User: The target is thiamine biosynthesis protein ThiS from Neorickettsia: MSDKEKIIINVNGDNIAVEPGTTLSDLVHLLKLDTSQMAVELNQIIIPRSLYGEHVLKAGDSVEIVEFVGGG

The starting nanobody, numbered sequentially along its chain, is: QVQLQESGGGLVMTGGSLRLSCAVSGRTDSVLAMAWFRQAPGKEREFVSGMAIILRRTYSADSVKDRFTISRDKTKNTVYLQMNSLKPEDTAVYYCAASDENIVGDGYDFRQTDYWGQGTQVTVSS

The two are predicted to dock like this:
Amino acid sequence: MSDKEKIIINVNGDNIAVEPGTTLSDLVHLLKLDTSQMAVELNQIIIPRSLYGEHVLKAGDSVEIVEFVGGG
Amino acid sequence: QVQLQESGGGLVMTGGSLRLSCAVSGRTDSVLAMAWFRQAPGKEREFVSGMAIILRRTYSADSVKDRFTISRDKTKNTVYLQMNSLKPEDTAVYYCAASDENIVGDGYDFRQTDYWGQGTQVTVSS
């Protein structure tokens, strides 16, 4: 597979290239995020953590990630 | 695929300030982290300051965290290092680095296989 097959998504206002077939679960893993401490919107719809693996990203998708910083 | 060009280095007196710039071009959509490293003659390259792009989190080495600030201008694809209260010990070649892996700490995750600029000399005189 060549780099020409990657898709572009927008995450927190930045364009990020990912492989076709990338899920929200794959994205949070790529970003090394602690899923227990964050919320994710895909195209302005909040996605429950249990469903991240069911959402395959498409070119032009908009992802907003908010990480919660706890005291302990 | 990603090209980095540092600028802003030079000679400055102790106590002075400099602002380094790192222009990023090419496949900027593959960059998840940016950092500054430095290397003094005869010493190992060391982490200075870094930024996780997506969550906009910054990290700095303890020796500089009160004096140096990393920032980013997304519209110009440029990362800056503002260096204040410079000391002779800050004399080094400063390198900009970019990674396609996110960082979650003091930047020890950066590898030689990431993208690196050619470096810019900072010399702090007594």

Model: All structures and binding outcomes here are computed rather than measured.

User: Does the nanobody change I54->Q raise, lower or preserve binding?

Model: It lowers predicted binding sharply. In CDR2, I54 rests against target V11, N12, I16 and L31, with a backbone hydrogen bond to N12. With glutamine, no reliable binding pose emerges, which suggests that a polar amide suits this largely hydrophobic patch poorly.

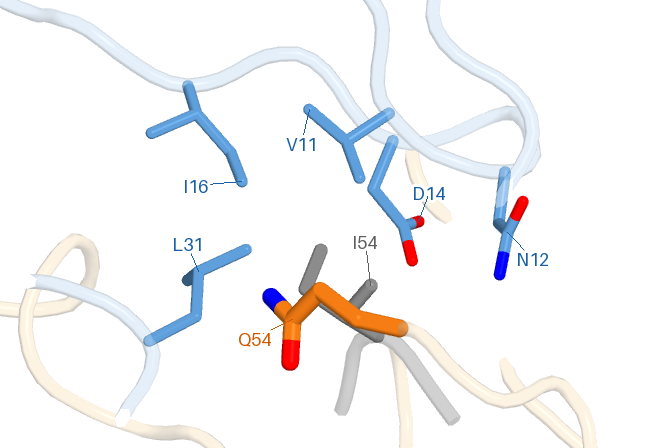
I54->Q, with the old side chain gray, the new one orange, and target V11, N12, D14, I16 and L31 blue. Only one of the repeated predictions is pictured each time, with dashes for its possible hydrogen bonds; the discussion ignores those that don't recur across predictions.

User: Should the D29->S + R57->K variant bind worse than the parent sequence?

Model: No, predicted binding is about the same, and the parent sequence stays. In CDR1, S29 keeps the backbone hydrogen bond with target A17 and the contact with I16, but gives up packing against I8 and A17. Binder K57, still positive, preserves the salt bridge to target E67.

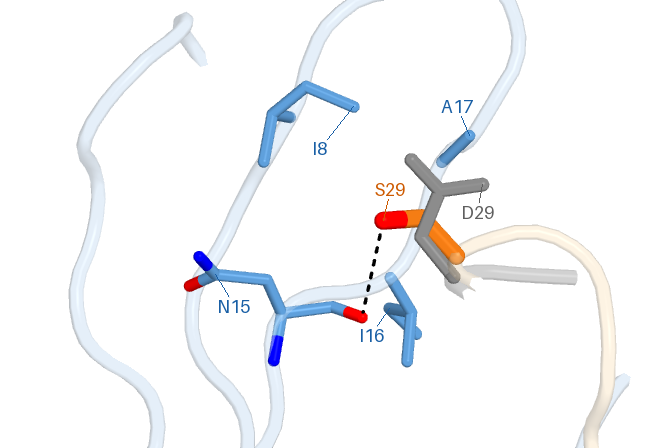
D29->S beside target I8, N15, I16 and A17.

User: How does A33->S + N102->S alter recognition of the target?

Model: Predicted recognition improves, and this variant becomes the parent sequence. Binder position 33 has no lasting contact either way. In CDR3, S102 keeps the packing against target L31 and the backbone hydrogen bond to K32, but loses asparagine's bond to the L31 backbone. Binder I54 also loses its bond to target N12 and its contact with I16. These losses do not explain the gain, and neither change can be credited alone.

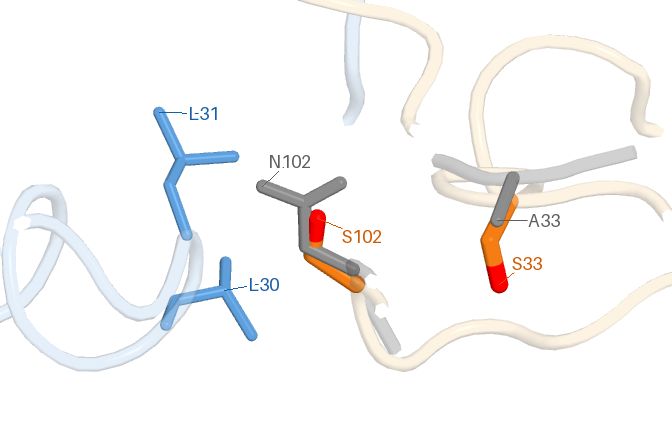
A33->S + N102->S with target L30 and L31.

User: Does R57->P weaken binding?

Model: No, it strengthens predicted binding and is carried forward. The salt bridge to target E67 disappears, and proline makes no stable contact of its own. Elsewhere, binder K74 gains a salt bridge to target D14, binder I54 trades target N12 for D14, and binder S102 gains a hydrogen bond to the target L31 backbone. Proline may restrain CDR2 in a shape that seats the interface better.

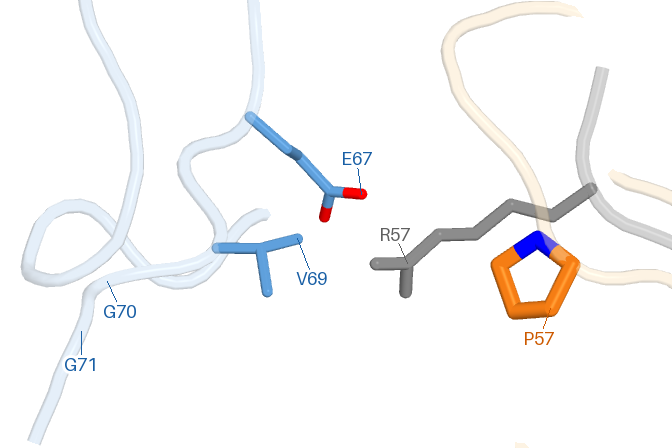
R57->P with target E67, V69, G70 and G71.

User: Would Q112->D + T113->S disrupt binding?

Model: No, modelled binding looks undisturbed. Neither CDR3 position engages the target consistently before or after, which probably explains the tolerance. The changes are not kept.

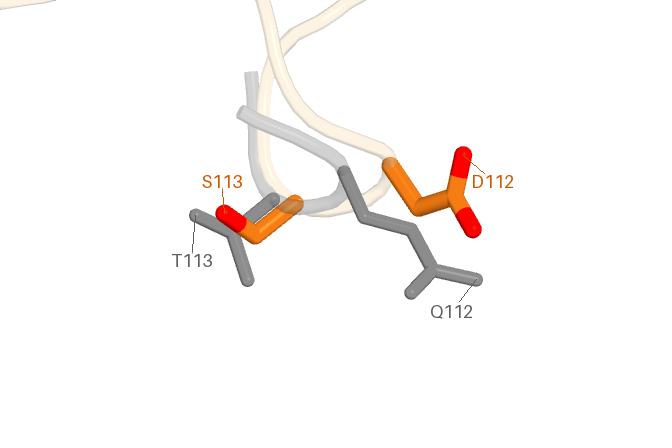
Q112->D + T113->S, with no target residue near enough to draw.

User: Does I54->L + L55->H make a better or a worse binder?

Model: A far worse binder, by prediction. Binder L54 still touches target V11 and L31 but loses D14. Binder L55 lies against target L33, I65 and E67, whereas histidine holds none of them. Losing that largely nonpolar packing is a plausible cost, though the two changes cannot be separated.

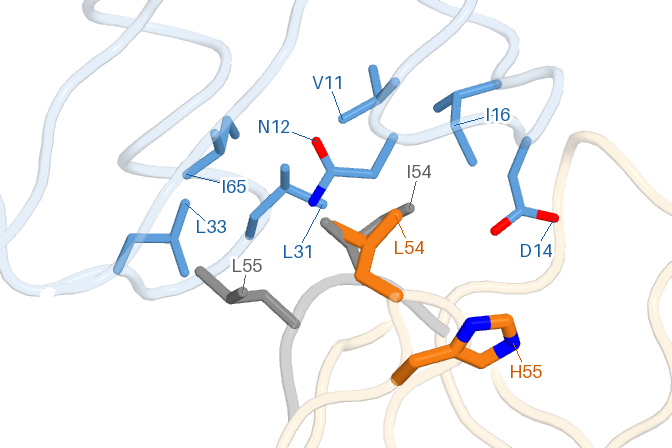
I54->L + L55->H with target V11, D14, L31, L33 and I65.

User: Does I54->V raise, lower or preserve binding?

Model: It preserves predicted binding, and the parent sequence keeps I54. Valine loses target D14 but retains V11 and L31. Like isoleucine, it is hydrophobic and branches at the beta carbon, which appears sufficient here.

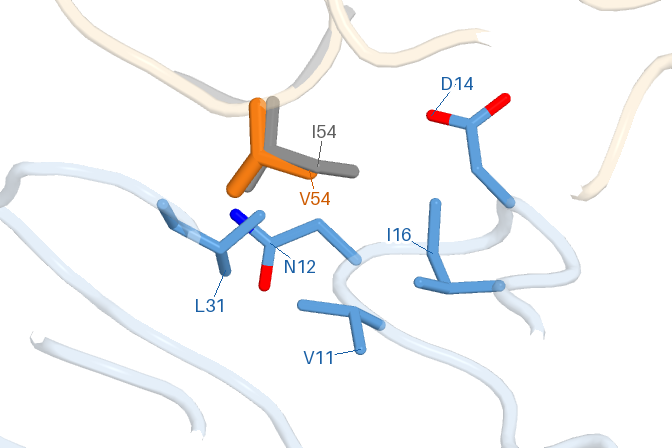
I54->V among target V11, N12, D14, I16 and L31.

User: Should the S102->M variant bind worse than the parent sequence?

Model: Yes, it is expected to bind worse. Methionine still touches target L31 and K32 but loses serine's hydrogen bonds to both, and binder I54 slips off target D14. Extra nonpolar bulk seems a poor substitute for those bonds.

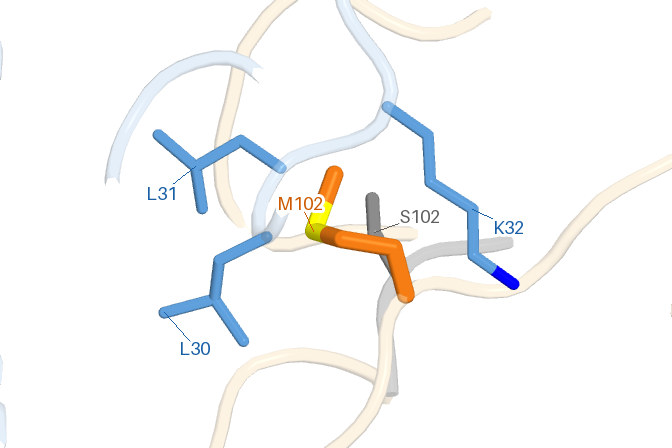
S102->M beside target L30, L31 and K32.

User: How does I53->K alter recognition?

Model: Predicted recognition is essentially unchanged, so I53 stays. This CDR2 residue leans on target D14, and lysine also reaches I16. It forms no salt bridge with the aspartate, which may be why the added charge brings no benefit.

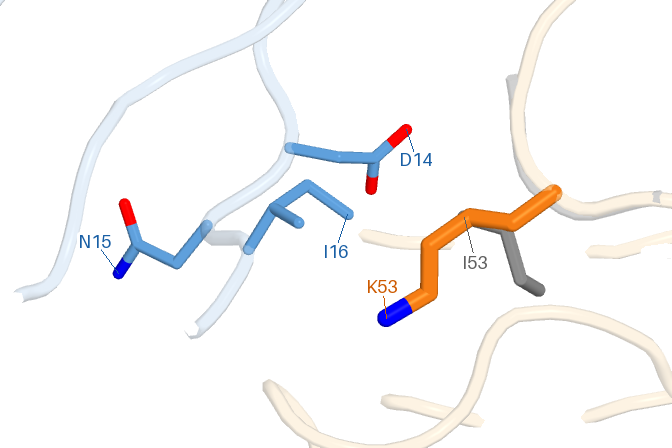
I53->K beside target D14, N15 and I16.

User: Does D29->L + I53->R weaken binding?

Model: Yes, predicted binding falls steeply. In the parent sequence, D29 fits against target I8, N15, I16 and A17 and pairs with the A17 backbone, while binder I53 touches target D14. The variant cannot be placed with confidence, so its contacts offer no explanation, and either change could be responsible.

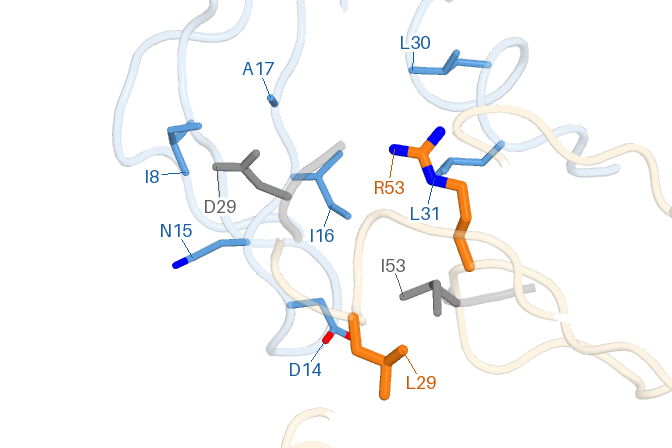
D29->L + I53->R laid onto the parent sequence's pose, near target I8, D14, N15, I16 and A17.

User: Would D29->G + I54->T disrupt binding?

Model: Yes, modelled binding is severely disrupted. Binder G29 keeps the backbone bond with target A17 but loses all of aspartate's packing. Binder T54 touches target V11, I16 and L31, loses D14, and makes a backbone hydrogen bond to N12. Glycine may loosen CDR1, and threonine may bury a hydroxyl among hydrophobic side chains, but neither effect is isolated.

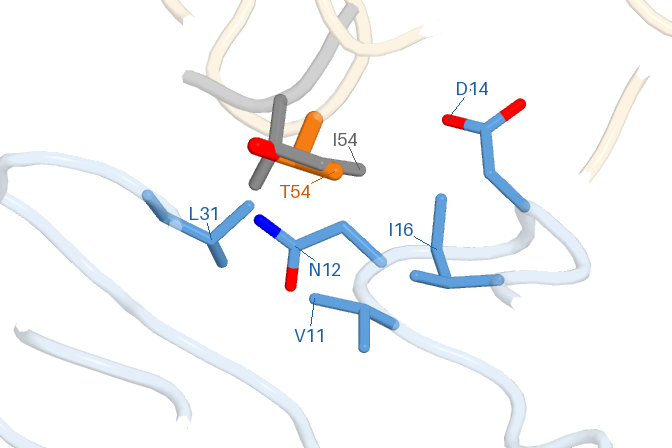
I54->T among target V11, N12, D14, I16 and L31.

User: Is the binder better or worse with V31->L + L32->Y?

Model: It is predicted to be far worse. In CDR1, V31 only grazes target I16, whereas binder L32 nestles against target I16, L30 and L31. The variant has no dependable pose. Both replacements are larger, so crowding is one possible cause.

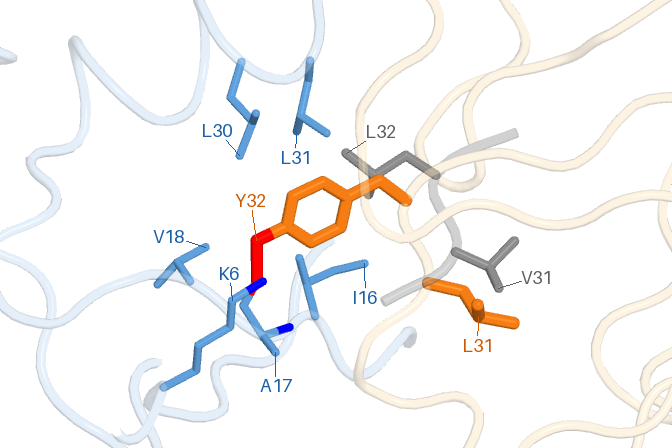
V31->L + L32->Y with target K6, I16, A17, V18, L30 and L31.

User: Does L32->P raise, lower or preserve binding?

Model: It greatly lowers predicted binding. Leucine's fit against target I16, L30 and L31 gives way to an uncertain pose. Proline probably cannot cover the same hydrophobic surface, and it may also distort CDR1.

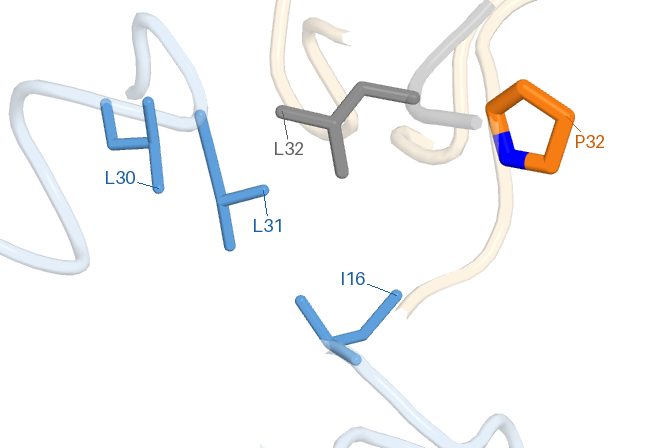
L32->P laid onto the parent sequence's pose, with target I16, L30 and L31.

User: Should the R56->N + F110->E variant bind worse than the parent sequence?

Model: No, it is predicted to bind better and becomes the parent sequence. Binder R56 only brushes target L33, whereas the shorter asparagine hydrogen-bonds to the target L31 backbone. Binder I54 also regains target I16. Position 110 in CDR3 has no persistent contact either way. The new bond is a plausible contributor, but an indirect effect of E110 cannot be excluded.

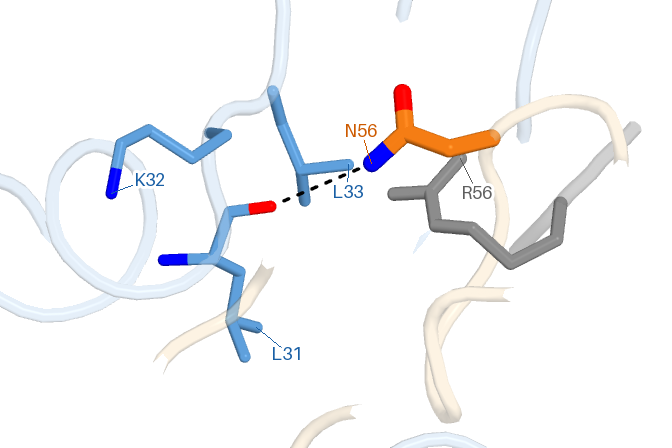
R56->N beside target L31, K32 and L33.

User: How does L55->G + N56->G alter recognition?

Model: Predicted recognition becomes far worse. Binder L55's packing against target L33 and I65 dwindles to a faint touch on L33, and binder G56 loses the bond to the target L31 backbone. Adjacent glycines may also make CDR2 too flexible.

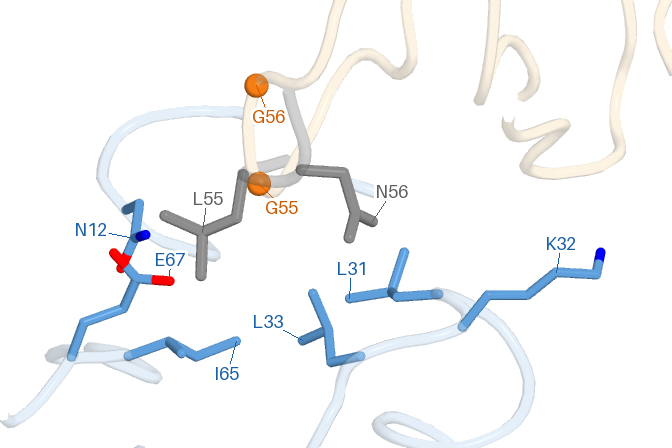
L55->G + N56->G with target N12, L31, K32, L33, I65 and E67.

User: Does I54->L + S102->E weaken binding?

Model: Yes, it is predicted to weaken it greatly. In the parent sequence, I54 contacts target V11, D14, I16 and L31, and binder S102 hydrogen-bonds to target L31 and K32. No trustworthy pose is found for the variant. Leucine's different branching or glutamate's length and charge could interfere, but the cause is unresolved.

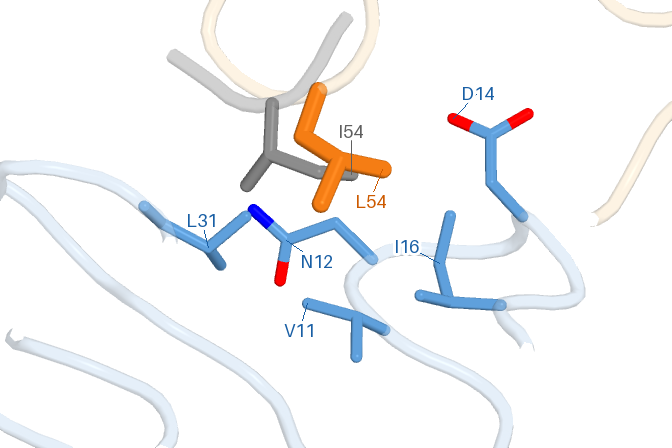
I54->L among target V11, N12, D14, I16 and L31.

User: Which design is best overall?

Model: The one carrying A33->S + R56->N + R57->P + N102->S + F110->E. It is predicted to bind far better than the start, with moderate confidence in its interface.

Its sequence is: QVQLQESGGGLVMTGGSLRLSCAVSGRTDSVLSMAWFRQAPGKEREFVSGMAIILNPTYSADSVKDRFTISRDKTKNTVYLQMNSLKPEDTAVYYCAASDESIVGDGYDERQTDYWGQGTQVTVSS

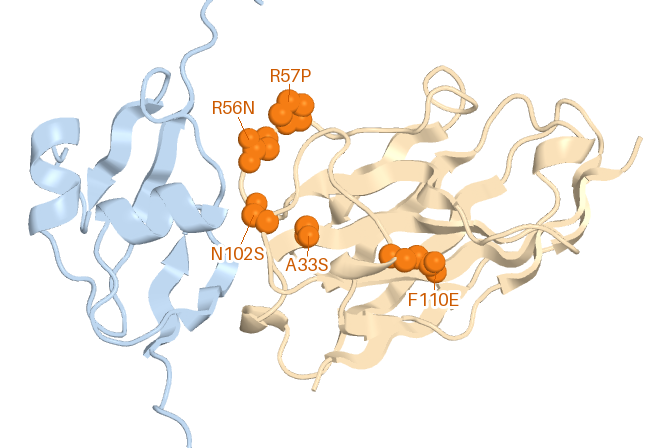
The final complex, with the target pale blue, the binder pale orange, and side chains that differ from the start as orange spheres.

User: What does this target want from a binder?

Model: The predictions favor an aliphatic center: binder L32 against target I16, L30 and L31, isoleucine or valine at binder position 54 against target V11 and L31, and binder L55 against target L33 and I65.

Around it, they favor compact polar residues. Binder D29 pairs with the backbone of target A17, and serine seems tolerated there. Binder N56 and S102 bond to the target L31 backbone, though each arrives alongside another change. Framework R72 and K74 supply positive charge for target D14, while proline at binder position 57 is preferred to an arginine bridging to target E67.

They disfavor glutamine at binder position 54, proline at 32 and methionine at 102. Paired changes also caution against leucine or threonine at 54, leucine or glycine at 29, histidine at 55, glycines at 55 and 56, glutamate at 102, and extra bulk at 31 and 32.